The target was general odorant-binding protein 99a-like from the firefly Photinus pyralis: MKNFILLSVVFCTSSAFRFIVNPLYAKSWDAMLDVHREECILESGVNRIEATTSVLTMNLPEDPQFKCFAKCVFQKWGFYDPITNSIDVDKITNSVMGVQKSVVEECFQQYINEVNQCEKVFSVVTCAISKLQSSLI

The starting binder was a 118-residue nanobody: EVQLQESGGGLVQAGGSLRLSCAASGSISNVLYMGWYRQAPGKQREVVAVIFGGGSTVYVDSVKGRFTISRDNAKNTVYLQMNSLKPEDTAVYYCNVLRRASIPHPEWGKGTLVTVSS

Predicted structure:
């Protein structure tokens, strides 16, 4: 009961994006994190539970550390260039299961003026998953 | 770098079965996942089934219960057993693999055509 209450309070007090997708996509995306997960936890200071469970459960937290964890892995994957503050749409589309080029382009354009690198990457990611959700069932 | 070659496609009547094979030029024992995808004319390529490095399998709902993905690490081959085929299963079928060494870039096969006639 005590641990359940703590988990419920933490869950209820954080703003998060929740998605329903076929586990096929969530598992494939989580598998890609495996190579850079530890490195990007250290770099971003993200909560380890968030970094290990968020993609598998499709419950993406909105805390700054998680957003910077997402930017870190995107940078390590070569999807995000911090010098130009831009994403490589073709590389993302060719590499990430279930992603459509037009959706990534639309989401990148929506956040083209975002100057905070972590915020930009996280916003593009959540925008893309939201628009793709019906095709990811 | 691993090269993939699909085989086993062809023409089959609805209700029939086919077994697709995807032979890899190198070891598949240490991959993150291997998957089967299909692309019907005028449609985007869609994932069908995935087998992960730990052996777990996941399917899209439209094929669950009809298709089975499996692998043979000794032969460096992944299979897709397709049963109870329907005309809407007609597509070019592709396999891919995501290796740890090539993250984030999966390697793709060239595809094999499956035609299901009514």
């Amino acid at each position: 009961m005590k641990n359940f209450i703590l988990l419920s309070v933490v869950f209820c007090t954080s703003s998060a994006f929740r998605f329903i997708v076929n586990p096929l996509y969530a598992k494939s995306w989580d598998a890609m994190l495996d190579v850079h997960r530890e490195e990007c936890i250290l770099e971003s200071g993200v909560n380890r539970i968030e970094a290990t469970t968020s993609v598998l459960t499709m419950n993406l937290p909105e805390d700054p550390q998680f957003k910077c964890f997402a930017k870190c892995v995107f940078q390590k994957w070569g999807f995000y260039d911090p010098i130009t503050n831009s994403i490589d749409v073709d590389k993302i589309t060719n590499s990430v299961m279930g992603v459509q080029k037009s959706v990534v382009e639309e989401c990148f354009q929506q956040y083209i003026n975002e100057v905070n690198q972590c915020e930009k990457v996280f916003s593009v990611v959540t925008c893309a998953i939201s628009k793709l959700q019906s095709s990811l069932i | 770098e691993v090269q993939l070659q699909e085989s086993g496609g062809g023409l089959v009547q609805a209700g029939g079965s086919l077994r697709l094979s995807c032979a890899a030029s190198g070891s598949i024992s240490n991959v993150l996942y291997m998957g089967w995808y299909r692309q019907a004319p005028g449609k985007q390529r869609e994932v069908v089934a995935v087998i992960f490095g730990g052996g777990s399998t996941v399917y899209v709902d439209s094929v669950k219960g009809r298709f089975t993905i499996s692998r043979d690490n000794a032969k460096n081959t992944v299979y897709l057993q397709m049963n109870s085929l329907k005309p809407e299963d007609t597509a070019v079928y592709y396999c891919n693999v995501l290796r740890r060494a090539s993250i984030p870039h999966p390697e793709w096969g060239k595809g094999t055509l499956v035609t299901v006639s009514s």

The site was mostly helical, combining the target's N22 to V35 stretch, the aromatics W77 and F79, and the segment from K91 to M97. The nanobody's CDR1, CDR2 and adjoining framework covered target L24, S28 and M97, while CDR3 ran from target D34 and V35 across the aromatics to S95. Numbering is sequential along each chain, rather than by an antibody scheme. All structures here were predicted, and all outcomes were computed at their interfaces rather than measured.

Each mutant was made from, and compared with, the baseline: the best design up to that point.

## Mutant 1: P104→L

The CDR3 swap P104→L underperformed badly in silico. Proline had rested against target W77, F79 and S95, with a backbone hydrogen bond to S95. Leucine kept the aromatic contacts but let go of S95, as did binder P106, and binder Y37 lost target M97. Detachment of the loop from S95 may explain the cost. The starting design remained the baseline.

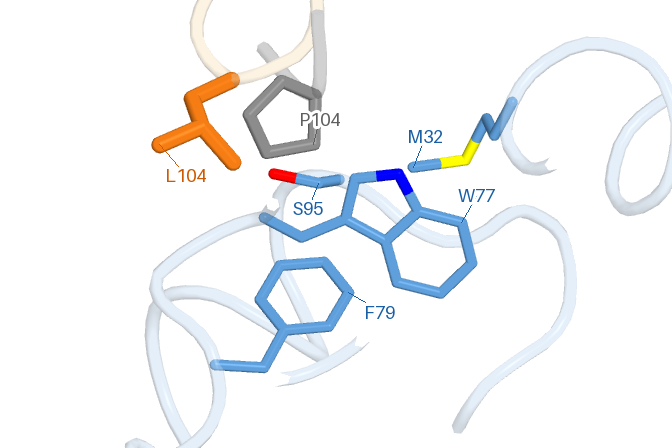
P104→L beside target M32, W77, F79 and S95, with the old side chain gray, the new one orange and target residues blue. Only one of the repeated predictions is pictured each time, with dashes for its possible hydrogen bonds; a bond that most other predictions lack is treated as absent in the text.

## Mutant 2: I103→Y

One residue earlier, I103→Y was expected to hurt severely and was dropped. Isoleucine had touched target V35. The larger tyrosine also reached target M32, H36 and W77, hydrogen bonding to W77 and the M32 backbone, while binder P104 lost target F79. The ring may have displaced the loop, though the richer contacts offered no clear reason for so large a penalty.

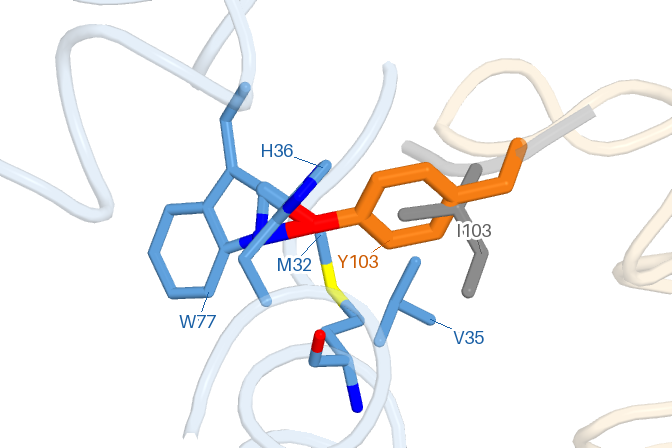
I103→Y with target M32, V35, H36 and W77.

## Mutant 3: P104→N

P104→N came out level with the baseline in silico and was not kept. Asparagine gave up proline's hold on target S95, lay against F79 and K91, and hydrogen bonded to the W77 backbone. Binder I103 now supplied a backbone hydrogen bond to S95, and binder L32 and L98 reached target V35 and M32, respectively. These gains perhaps offset the losses, which included binder Y37 leaving target M97, binder V58 leaving target K27, and binder Y59's bond to target N22.

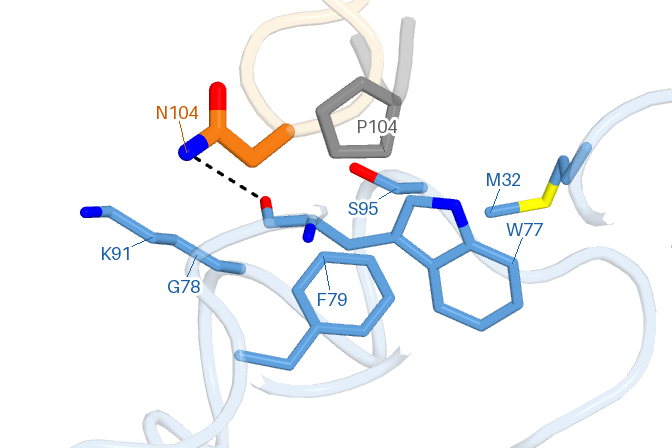
P104→N among target W77, F79, K91 and S95.

## Mutant 4: P106→S

Further along CDR3, P106→S underperformed by a wide margin in silico and was discarded. Proline had sat against target S95. The mutant could not be placed reliably on the target, so there were no new contacts to explain the result.

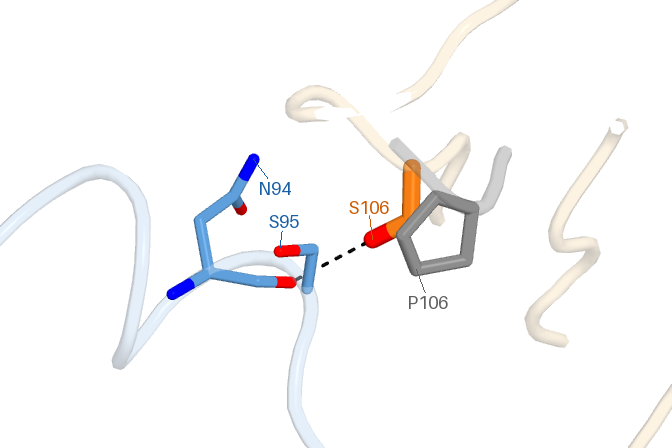
P106→S near target N94 and S95.

## Mutant 5: V58→A and P104→K

Together, V58→A in CDR2 and P104→K in CDR3 outperformed the baseline in silico. Valine had spanned target P23, L24 and K27, whereas alanine reached only L24. Lysine left target F79 and S95 and lay along W77 and G78, as its long aliphatic stem allows. As in the asparagine mutant, binder I103 took over the backbone hydrogen bond to S95, and binder L32 and L98 gained target V35 and M32.

This broader hydrophobic contact may have supplied the benefit, but neither swap could be credited alone. Both entered the baseline.

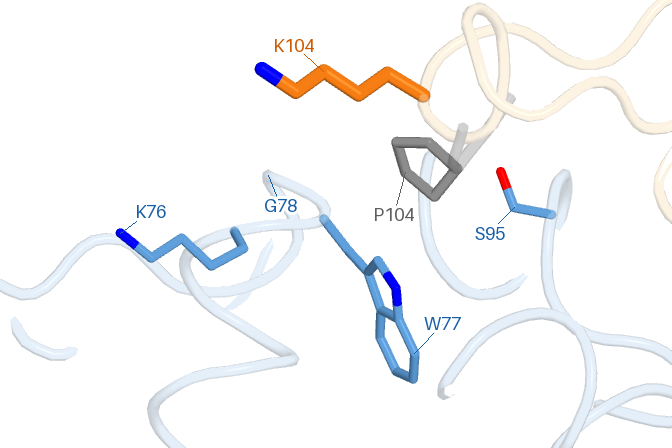
P104→K with target K76, W77, G78 and S95, the old binder superimposed on the new pose.

## Mutant 6: R100→K

The conservative CDR3 swap R100→K was expected to make no real difference. In these models both arginine and lysine leaned on target V35, consistent with their similar long, positively charged side chains. Arginine stayed.

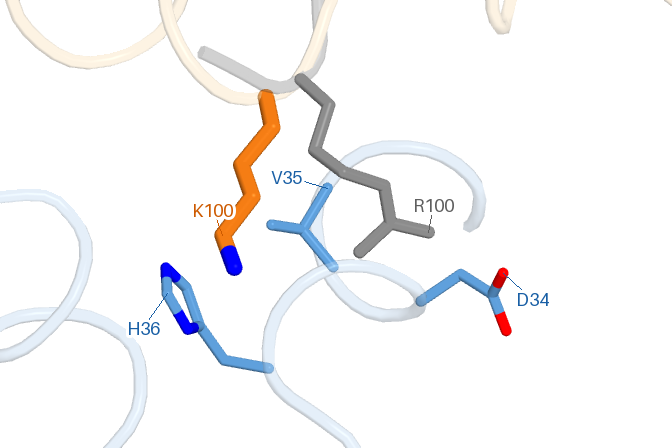
R100→K beside target D34, V35 and H36.

## Mutant 7: A101→S

Next door, A101→S was expected to help, and it joined the baseline. Neither alanine nor serine made a persistent contact with the target. A hydroxyl might suit an exposed loop position or influence its shape, but the contacts did not explain the gain.

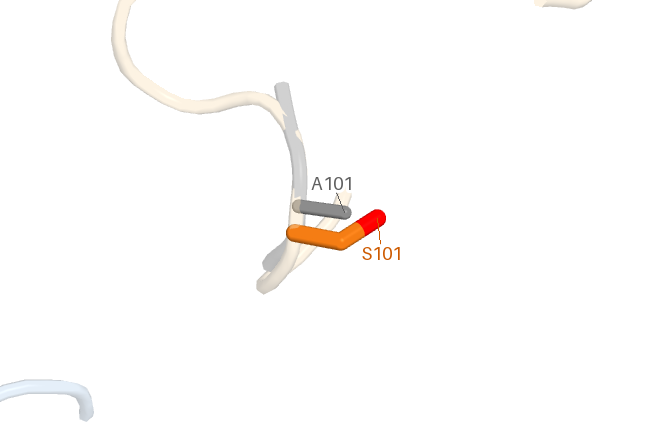
A101→S, with no target residue near enough to draw.

## Mutant 8: Y59→T and I103→L

Pairing Y59→T in CDR2 with I103→L in CDR3 gave a mutant that greatly underperformed in silico. Threonine preserved the backbone hydrogen bond to target N22. Leucine, like isoleucine, touched target M32, V35 and W77, but its backbone no longer bonded to S95. Moving the side-chain branch may have shifted the loop, although removal of the tyrosine ring could also have mattered. Neither swap was kept.

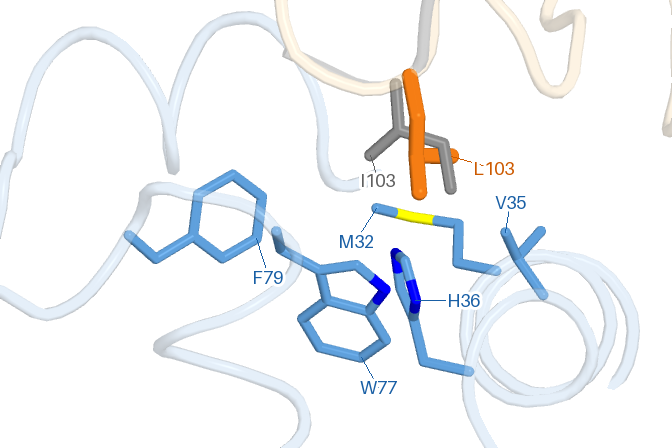
I103→L among target M32, V35, H36, W77 and F79.

## Mutant 9: K104→M

With K104→M, computed performance was essentially unchanged, so lysine stayed. Methionine kept target W77 and exchanged G78 for F79, a natural partner for a flexible hydrophobic chain. Meanwhile target N94 lost its contact with binder P106 and its hydrogen bond with binder W108, possibly cancelling any benefit.

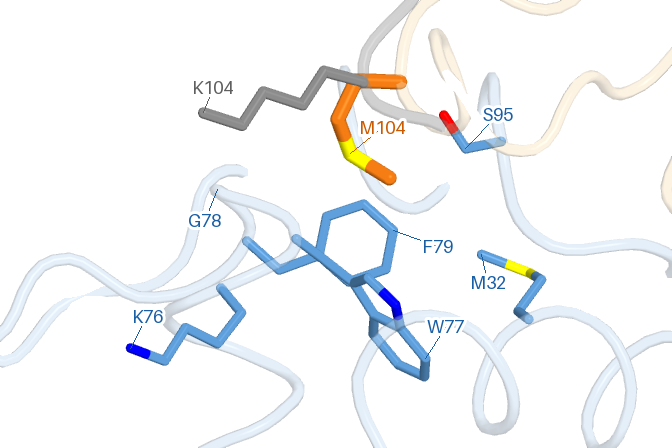
K104→M with target W77, G78, F79 and nearby residues.

## Mutant 10: S56→D

In CDR2, S56→D was expected neither to help nor to hurt. Serine's hydrogen bond to target K27 became a salt bridge. Surface charge pairs often barely repay the cost of shedding water, which may have been the case here. The baseline kept serine.

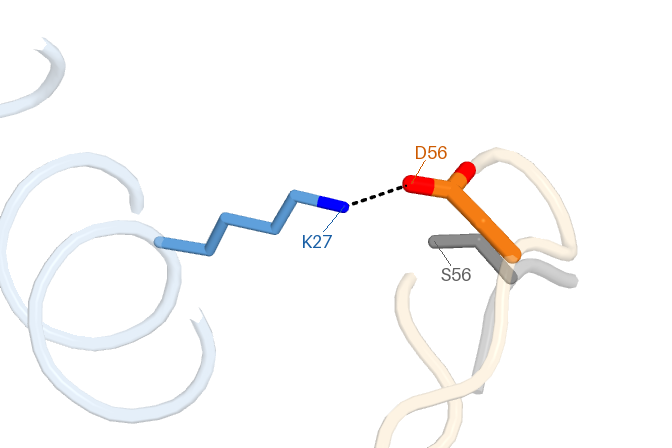
S56→D beside target K27.

## Mutant 11: A58→M and K104→R

The combination of A58→M and K104→R roughly matched the baseline in silico. Methionine extended beyond target L24 to P23 and K27, recovering the original valine's footprint. Arginine stayed on target W77, lost G78 and hydrogen bonded to the K76 backbone. The new contacts brought no net predicted advantage, and neither swap was retained.

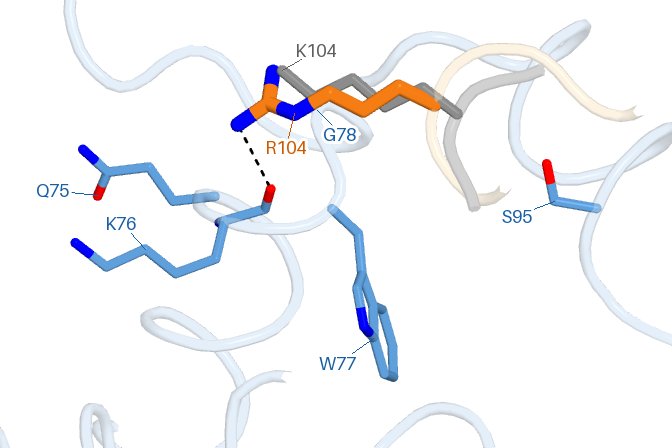
K104→R with target Q75, K76, W77, G78 and S95.

## Mutant 12: R100→A

R100→A was expected to hurt and was set aside. Alanine still touched target V35 but could not make the salt bridge to target D34 that arginine formed in this baseline. Binder K104 also moved from target W77 to K91, binder W108 lost its bond to target N94, and binder L32 gained target M32. The missing charge was a plausible cause, though these shifts complicated the reading.

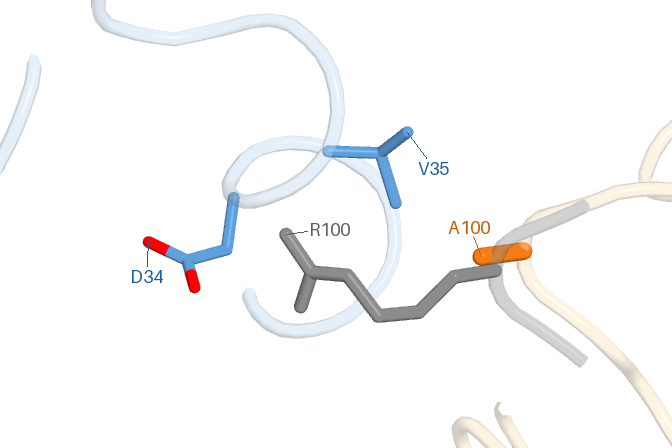
R100→A beside target D34 and V35.

## Mutant 13: R100→T

At the same position, R100→T underperformed in silico. Threonine kept target V35 and lost the D34 salt bridge, with no other contact changes. Since lysine had been tolerated and both neutral replacements had not, a long, positive side chain seemed preferred. Arginine remained.

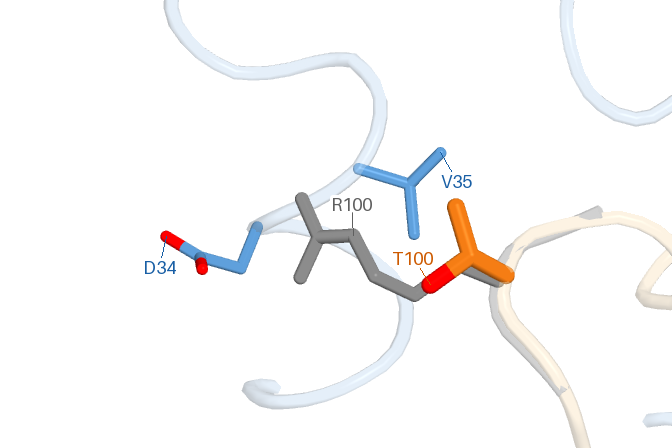
R100→T beside target D34 and V35.

## Mutant 14: A58→G

A58→G performed about as well as the baseline in silico and was not adopted. Glycine only grazed target L24, where alanine had rested, but binder F52 now reached that leucine, perhaps compensating. Binder L32 gained target M32, while binder K104 left target W77 and approached the like-charged target K91.

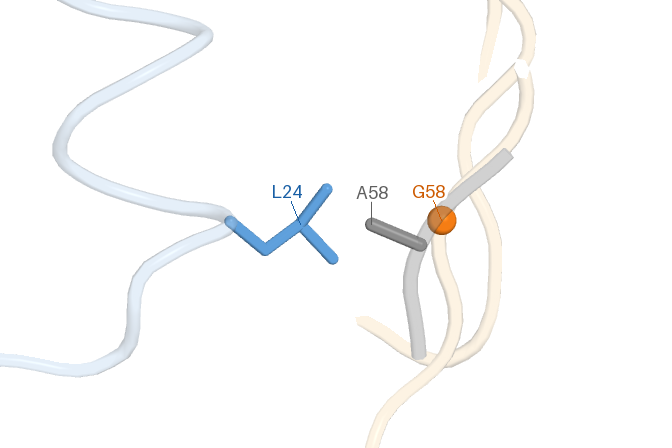
A58→G next to target L24.

## Mutant 15: Y33→V and F52→W

Y33→V in CDR1, combined with F52→W in CDR2, was expected to hurt greatly. Tyrosine had covered target S28 and M97, and phenylalanine target K27 and S28. No trustworthy pose emerged for the mutant. Shrinking one aromatic while enlarging the other may have spoiled the fit around S28, but their effects could not be separated. Both original residues stayed.

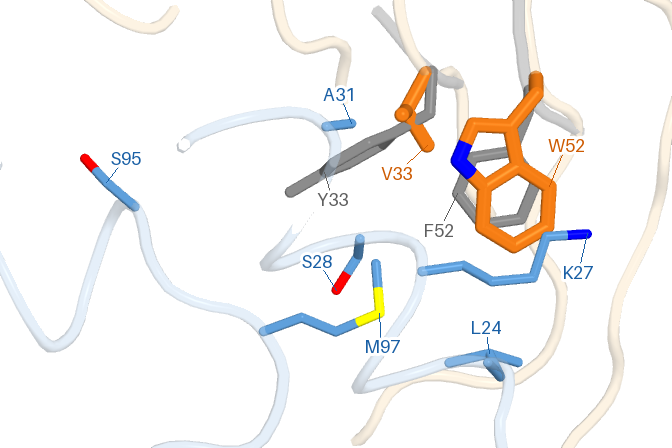
Y33→V and F52→W near target K27, S28 and M97, the mutant superimposed on the earlier design's pose.

## Mutant 16: P106→N

Back in CDR3, P106→N outperformed the baseline in silico and was carried forward. Proline had touched target N94 and S95, whereas asparagine made no lasting target contact. Its neighbour H105, however, gained backbone hydrogen bonding with target N94, and binder F52 reached target A31. Binder I103 lost target M32, binder K104 lost target W77, and binder W108 lost its bond to N94.

The benefit was probably indirect, through loop shape. Simply removing proline could not account for it, given serine's result in the starting design; asparagine's backbone preferences or the intervening swaps may have made the difference.

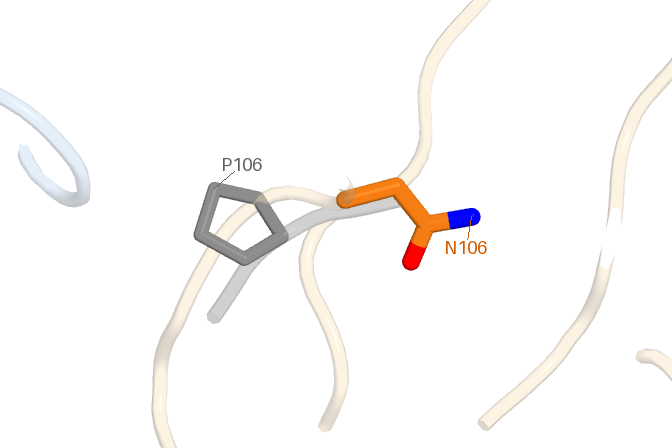
P106→N, with the old binder superimposed on the new pose and no target residue near enough to draw.

## Mutant 17: K104→P

The reversion K104→P left computed performance about where it was. Lysine had been lying against target K91, while proline nestled among target M32, W77, F79 and S95. Binder R100 regained its salt bridge to target D34, and the binder S102 backbone bonded to target H36. Binder H105 traded its backbone bond to target N94 for another hydrogen bond to that residue, and binder I103 lost target V35 and its bond to S95. The two arrangements seemed to balance, and lysine stayed.

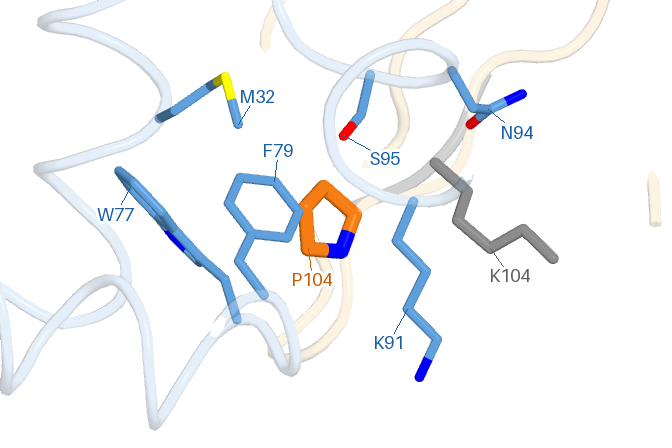
K104→P among target M32, W77, F79, K91, N94 and S95.

## The final design

The best design was mutant 16, carrying V58→A, A101→S, P104→K and P106→N. It far outperformed the starting nanobody in silico, with a confidently predicted interface.

Its sequence was: EVQLQESGGGLVQAGGSLRLSCAASGSISNVLYMGWYRQAPGKQREVVAVIFGGGSTAYVDSVKGRFTISRDNAKNTVYLQMNSLKPEDTAVYYCNVLRRSSIKHNEWGKGTLVTVSS

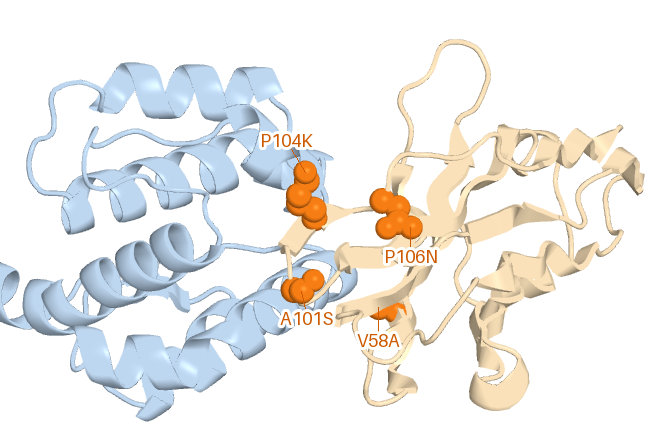
The whole final complex, with the target pale blue, the binder pale orange and side chains that differ from the start as orange spheres.

## What this target wants from a binder

The predictions favored a hydrophobic face over target L24, Y25 and M97, supplied by binder Y37, V47 and V50, none of which was varied. Beside it, the binder aromatics Y33 and F52 flanked target S28, and replacing them together was expected to be very costly. Binder positions 56 and 58 were more forgiving, accepting aspartate and glycine, respectively.

In CDR3, the models favored a long, positive side chain at 100, although its salt bridge to target D34 came and went and was absent from the final model. They preferred isoleucine at 103, against target V35 and W77, and serine at 101 and asparagine at 106, neither in steady contact with the target. Position 104 accepted varied chemistry, apparently provided that it or I103 stayed in touch with target S95.

The swaps they disfavored included small neutral residues at 100, tyrosine at 103, the Y59→T and I103→L pair and, in the starting design, leucine at 104 or serine at 106. Overall, they seemed to favor a CDR3 seated closely along target N94 and S95 over one that merely added side-chain contacts.